# Side-chain substitutions in a nanobody directed at a Planctomycetota response regulator

The starting design was a 113-residue nanobody, modelled against a two-component system response regulator from Planctomycetota. It sat across a mostly helical surface of the target and the neighbouring loops. Binding was estimated by computation from predicted structures, and neither the structures nor the outcomes were measured.

Target sequence: MNSKKILIIDDEPDILWLTSLMLGKAGYEILTADSGRDVFEIIQNQKPDLLLIDLILPVIYGNWLCKQIKSSEEFKHIPIILFTAYHDIMTAEKAKSLGADGFITKPFEAKELIAKIDNILSESAAL

Starting nanobody sequence: QVQLQESGGGLVQPGGSLRLSCAASGTIFDLIYLGWYRQAPGKERELVASILRRGRASYAESVEGRFTISRDNVKNTLYLQMNSLKPEDTAMYYCRDYFDGSWGQGTQVTVSS

Residues are numbered sequentially along each chain, without an antibody numbering scheme. The nanobody's CDR2 lay against the target's Glu12, Pro13, Asp14 and Ile15, while CDR1 reached the helix bearing Trp17 and Leu18. CDR3 extended from the target's Leu21 and Met22 to Pro107 and Glu109. Each step altered the current lead, the best design up to that point, and was compared with it.

## Step 1: R56K

Modelling suggested that, upon R56K, the binder retained its affinity for the target. Arg56 in CDR2 had formed a salt bridge with the target's Glu12, which lysine only grazed. Either the bridge contributed little or a nearby positive charge sufficed. The substitution was not kept.

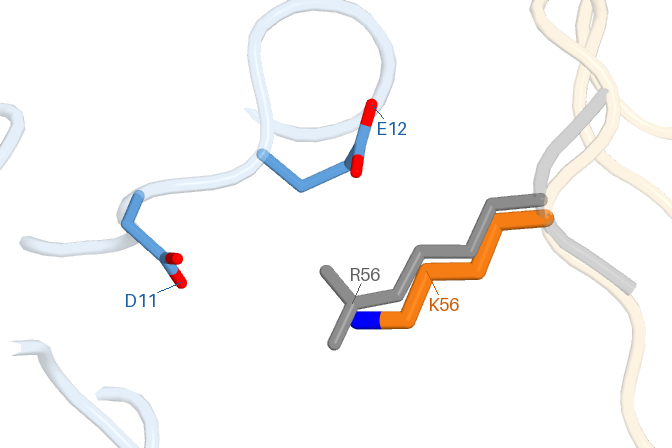
R56K beside target Asp11 and Glu12, with the old side chain in gray, the new in orange and target residues in blue. Only one of the repeated predictions is pictured each time, with dashes for its possible hydrogen bonds; a bond that most other predictions lack is treated as absent in the text.

## Step 2: S50I

In the S50I variant, the predicted association was far weaker than in the current lead. Ser50 in CDR2 had just brushed the target's Pro107, and with isoleucine the nanobody could not be placed reliably. A branched side chain may have been hard to accommodate there, and serine stayed.

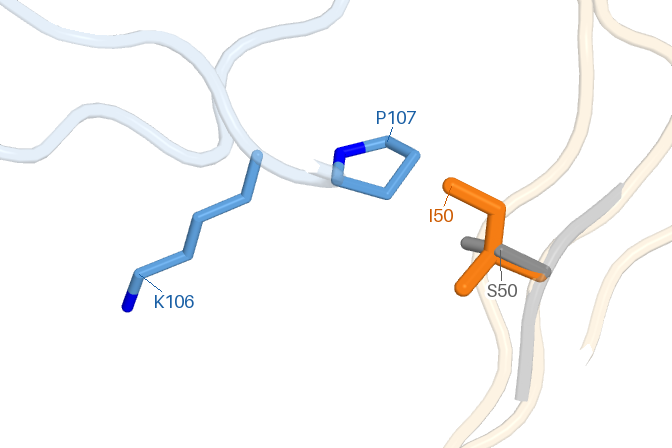
S50I laid onto the earlier design's pose, near target Lys106 and Pro107.

## Step 3: F99L

When F99L was introduced, predicted binding was essentially unchanged. Like phenylalanine, leucine at this CDR3 position rested against the target's Leu18, Leu21 and Met22. This hydrophobic patch apparently did not require an aromatic partner. The current lead kept Phe99.

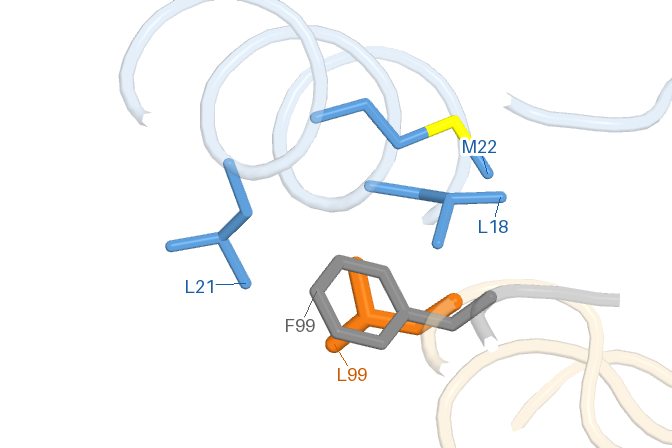
F99L with target Leu18, Leu21 and Met22.

## Step 4: R96N

Following R96N, computed binding was greatly reduced. Arg96 in CDR3 had made a salt bridge with the target's Glu109, and the variant had no dependable binding orientation. The short, neutral asparagine may have been unable to engage the glutamate, and it was discarded.

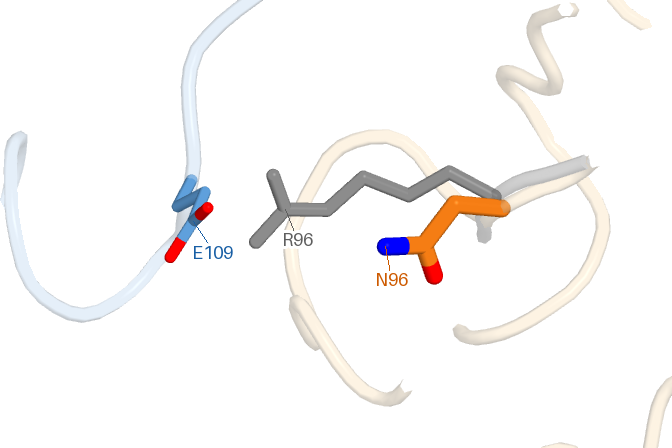
R96N superimposed on the earlier design's pose, beside target Glu109.

## Step 5: R53I

With the current lead as the baseline, R53I lowered predicted affinity and was dropped. Arg53 in CDR2 had lain against the target's Asp14 and Trp17 and formed a salt bridge with Asp14. Isoleucine preserved only the backbone hydrogen bond to Asp14. The binder's Arg54 took up a salt bridge with that aspartate, but its Ile32 lost contact with it. A long, polar side chain seemed better suited to this acidic spot.

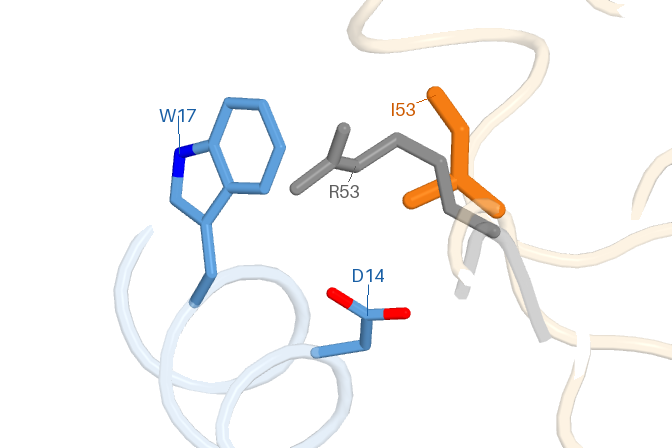
R53I with target Asp14 and Trp17.

## Step 6: L52F

The L52F variant was expected to bind far less tightly than the current lead. Leu52 in CDR2 had nestled against the target's Glu12, Asp14 and Ile15, whereas phenylalanine left the docking uncertain. Both are hydrophobic, so size or shape was the likelier obstacle. Leucine remained.

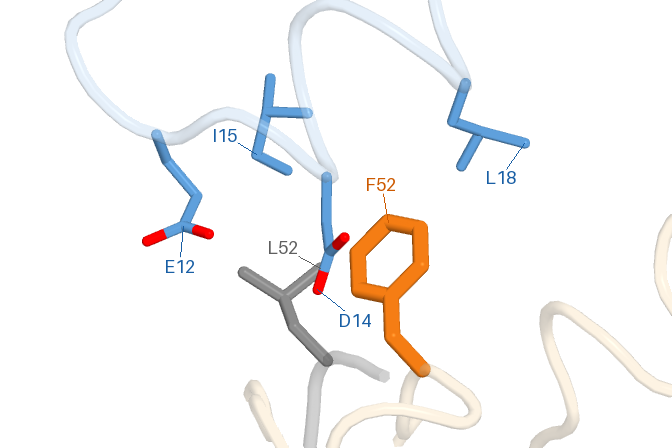
L52F among target Glu12, Asp14, Ile15 and Leu18.

## Step 7: R54Q

Modelling indicated that, upon R54Q, the binder lost much of its affinity. Arg54 in CDR2 had pressed against the target's Pro13 and Asp14, with a backbone hydrogen bond to the latter. No convincing complex emerged with glutamine, which was set aside. Because glutamine offers the same backbone, the loss probably reflected arginine's length or its charge beside acidic residues.

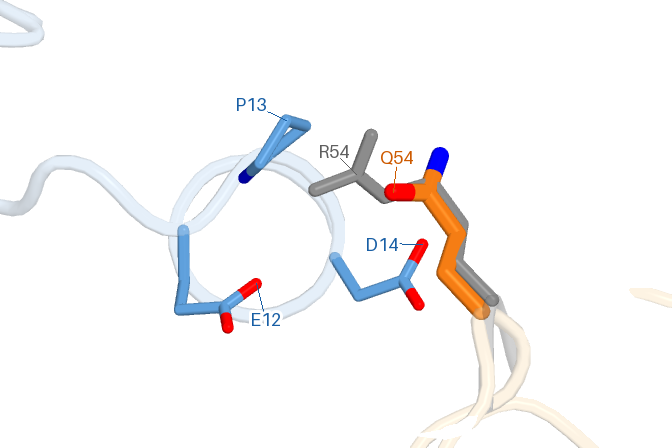
R54Q near target Glu12, Pro13 and Asp14.

## Step 8: R96H

In the R96H variant, the modelled association was stronger, and this design became the current lead. Histidine replaced arginine's salt bridge to the target's Glu109 with a hydrogen bond and close packing. Meanwhile, the salt bridge to the target's Asp14 passed from the binder's Arg53 to Arg54. The ring may have offered a well-placed donor that asparagine could not, although the distant rearrangement might also have contributed.

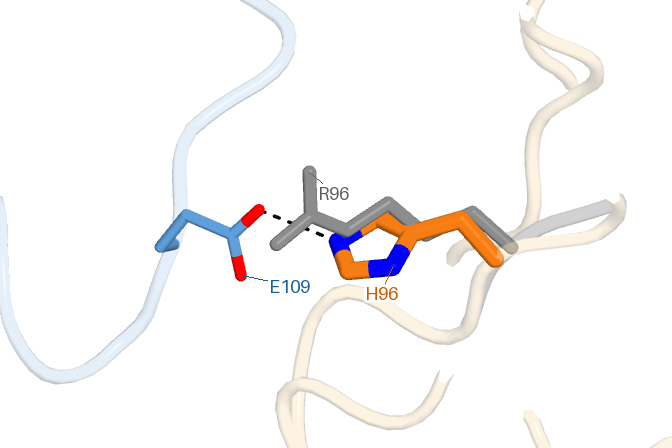
R96H beside target Glu109.

## Step 9: L52K

When L52K was introduced, predicted binding was severely weakened. Leucine's contacts with the target's Glu12, Asp14 and Ile15 gave way to an ill-defined complex, even though lysine complements acidic residues in charge. The position appeared to depend more on nonpolar fit, and lysine was not adopted.

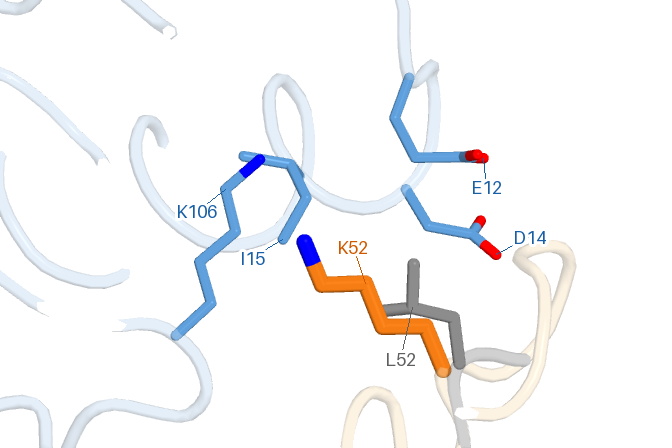
L52K laid onto the earlier design's pose, among target Glu12, Asp14, Ile15 and Lys106.

## Step 10: I32T and F99T

Following I32T and F99T together, computed binding was enhanced, and both were carried forward. Thr32 in CDR1 maintained isoleucine's contacts with the target's Asp14, Trp17 and Leu18. Thr99 still touched Leu18 but no longer reached Leu21 or Met22. Elsewhere in CDR1, Phe29 gained contact with the target's Leu21 and Lys25, and Asp30 with Leu21. The smaller side chains may have let that loop settle closer to the helix, but neither substitution could be credited alone.

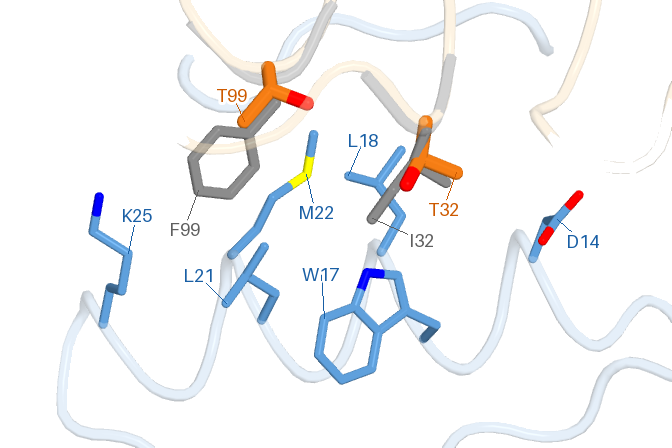
I32T and F99T with target Asp14, Trp17, Leu18, Leu21, Met22 and Lys25.

## Step 11: Y59L

Relative to the current lead, Y59L kept predicted affinity at baseline. Tyr59 in CDR2 had shared a backbone hydrogen bond with the target's His87, while leucine made no persistent contact. The interaction therefore seemed dispensable, though with nothing gained, tyrosine stayed.

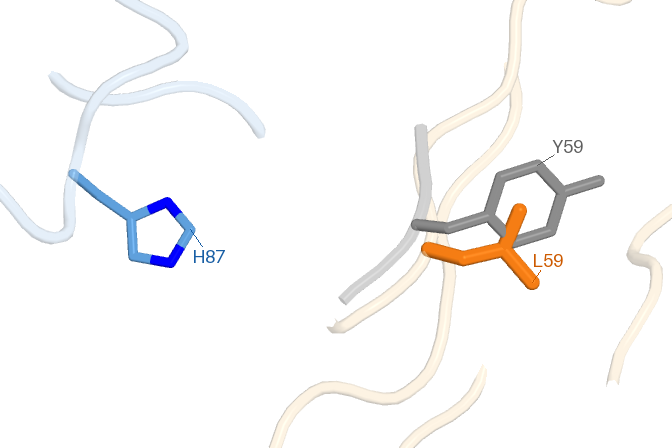
Y59L near target His87.

## Step 12: T32R

The T32R variant was expected to bind much less tightly, and was rejected. Threonine had fitted against the target's Asp14, Trp17 and Leu18, but arginine held no stable contact. The binder's Phe29 and Asp30 also lost their hold on the helix around Leu21, although its Leu31 now met Trp17. The long, charged side chain probably displaced CDR1 from a site suited to compact residues.

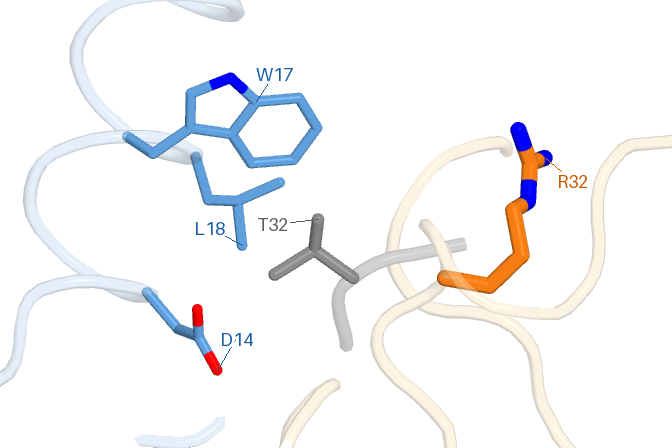
T32R with target Asp14, Trp17 and Leu18.

## Step 13: S50W

Modelling suggested that, upon S50W, the binder lost affinity. Ser50 by now rested against the target's Pro107, and tryptophan did likewise without acquiring new partners, while the binder's Thr32 lost contact with the target's Trp17. Serine was kept, as both larger residues had fared worse. Bulk alone did not explain the pattern, since isoleucine had been the more damaging.

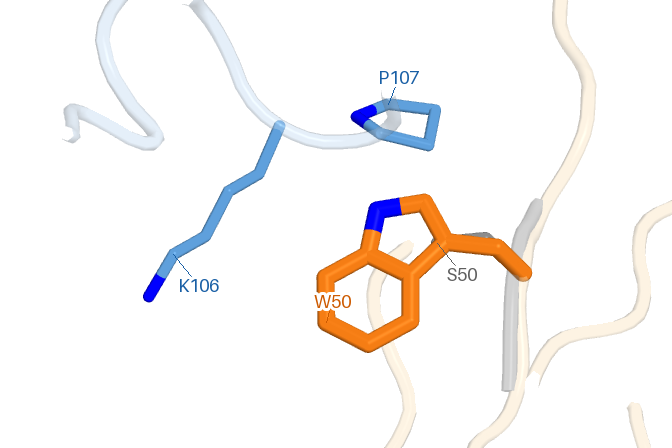
S50W beside target Lys106 and Pro107.

## Step 14: H96R

In the H96R variant, the predicted association was weaker than in the current lead. Returning to arginine restored the salt bridge with the target's Glu109, in place of histidine's hydrogen bond, and preserved the packing. The contacts did not account for the loss, but histidine had now been preferred in two backgrounds and was retained.

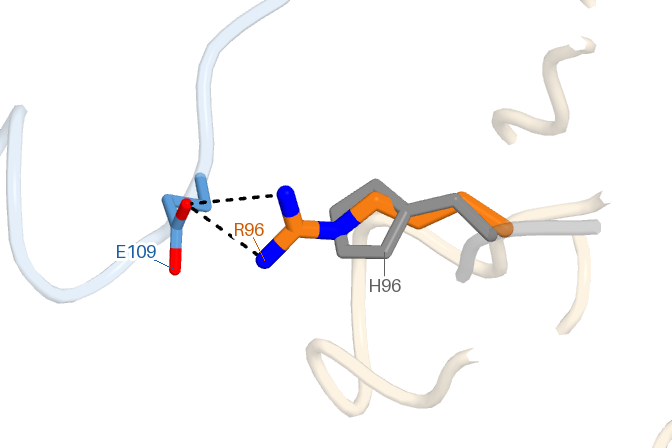
H96R with target Glu109.

## Step 15: L52H

When L52H was introduced, modelled binding was sharply weakened. Where leucine had fitted against the target's Glu12, Asp14 and Ile15, histidine yielded no trustworthy arrangement and was not kept. As with phenylalanine, a flat ring may have been the wrong shape, here with polarity added.

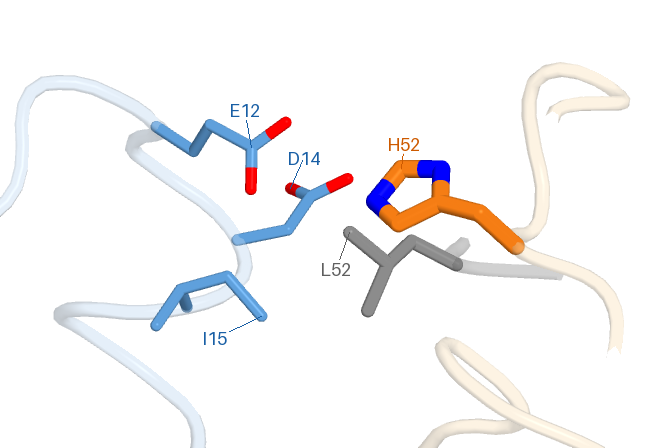
L52H among target Glu12, Asp14 and Ile15.

## Step 16: L52N

Following L52N, predicted binding was greatly reduced, and the nanobody's position again became uncertain. Asparagine is close to leucine in size and branching, so crowding was an unlikely cause. Leucine's hydrophobic surface, particularly against the target's Ile15, probably mattered as well as its shape. Leu52 stayed.

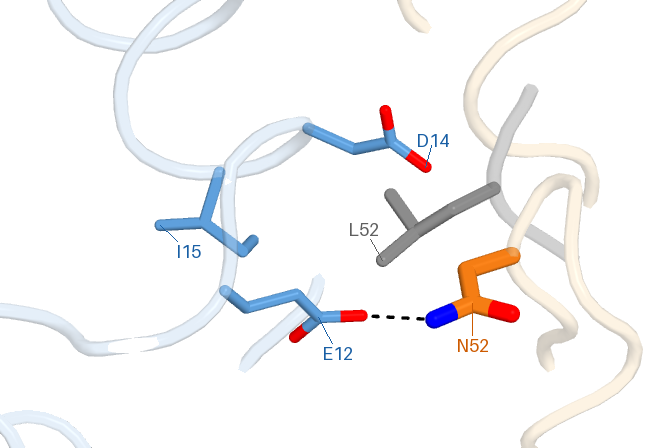
L52N with target Glu12, Asp14 and Ile15.

## Step 17: T99Y

With the current lead as the baseline, T99Y raised computed affinity and was carried forward. Threonine had touched only the target's Leu18, whereas tyrosine also covered Leu21 and Met22, as phenylalanine and leucine had. Refilling this patch apparently outweighed the packing lost between the binder's Phe29 and the target's Lys25, and between His96 and the target's Glu109. The result also hinted that I32T had driven the earlier joint gain, although it was never tested alone.

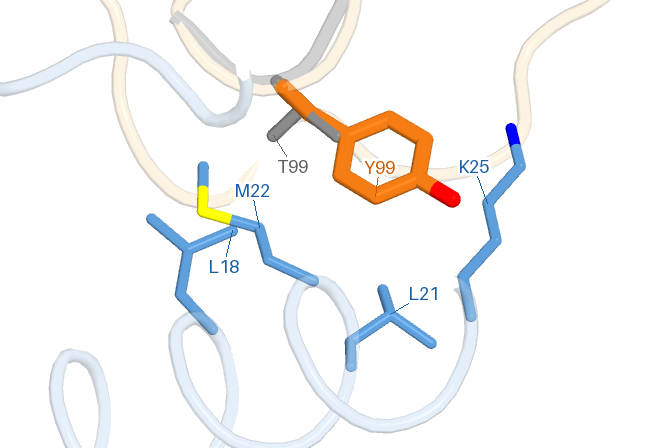
T99Y with target Leu18, Leu21, Met22 and Lys25.

## Step 18: D30L

The D30L variant was expected to bind less tightly than the current lead, and was not adopted. Asp30 in CDR1 had hydrogen-bonded to the target's Trp17 and leaned against Leu21. Leucine sustained neither contact, and the binder's Arg54 lost its packing against the target's Pro13. An acceptor for the tryptophan's ring NH seemed more useful here than extra hydrophobicity.

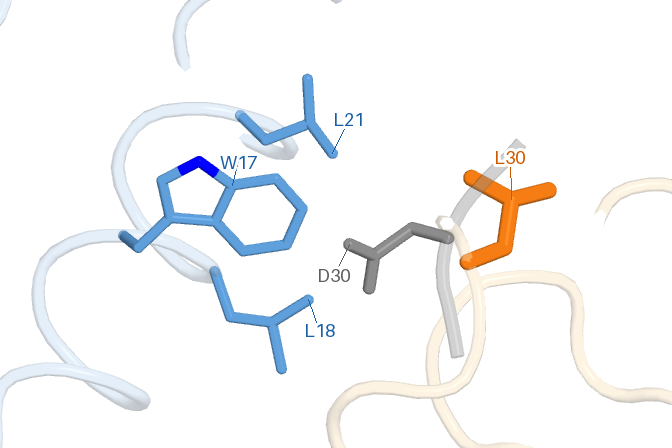
D30L near target Trp17, Leu18 and Leu21.

## The resulting design

The best design overall came from step 17 and differed from the start by I32T, R96H and F99Y. Its interface was modelled with confidence, and its predicted binding was far stronger than that of the starting nanobody.

Final nanobody sequence: QVQLQESGGGLVQPGGSLRLSCAASGTIFDLTYLGWYRQAPGKERELVASILRRGRASYAESVEGRFTISRDNVKNTLYLQMNSLKPEDTAMYYCHDYYDGSWGQGTQVTVSS

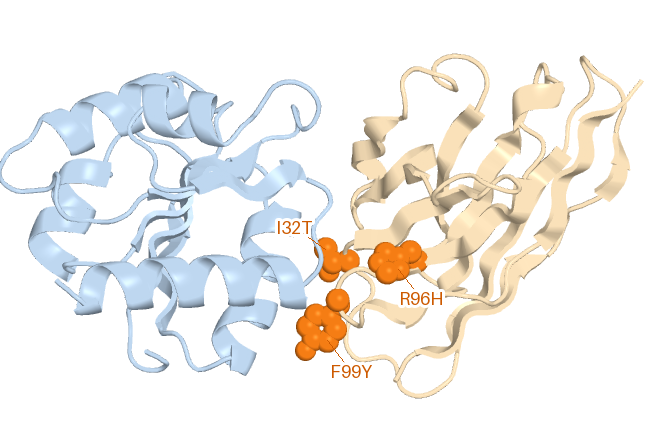
The whole final complex, with the target in pale blue, the binder in pale orange and the side chains that differ from the start as orange spheres.

## What the target wants from a binder

Around the target's Glu12 to Ile15, the predictions favoured leucine at binder position 52, followed by arginines at 53 and 54 facing Asp14. Along the helix, they favoured a compact residue such as threonine at 32, an aspartate at 30 to accept a hydrogen bond from Trp17, and a sizeable hydrophobic side chain at 99 to cover Leu18, Leu21 and Met22. Tyrosine served well at 99 but was never compared directly with phenylalanine or leucine.

At the target's Glu109, histidine at binder position 96 was preferred to arginine, with asparagine far behind. The small Ser50 suited the approach to the target's Pro107, which the binder's untested Tyr33, Leu47 and Tyr98 also contacted. Positions 56 and 59 tolerated the one replacement each received.

The predictions argued against aromatic, polar or charged residues at 52, larger side chains at 50, arginine at 32, leucine at 30, and removal of the positive charge at 53 or 54. Across the interface, they rewarded close fit more consistently than the mere opportunity for a salt bridge.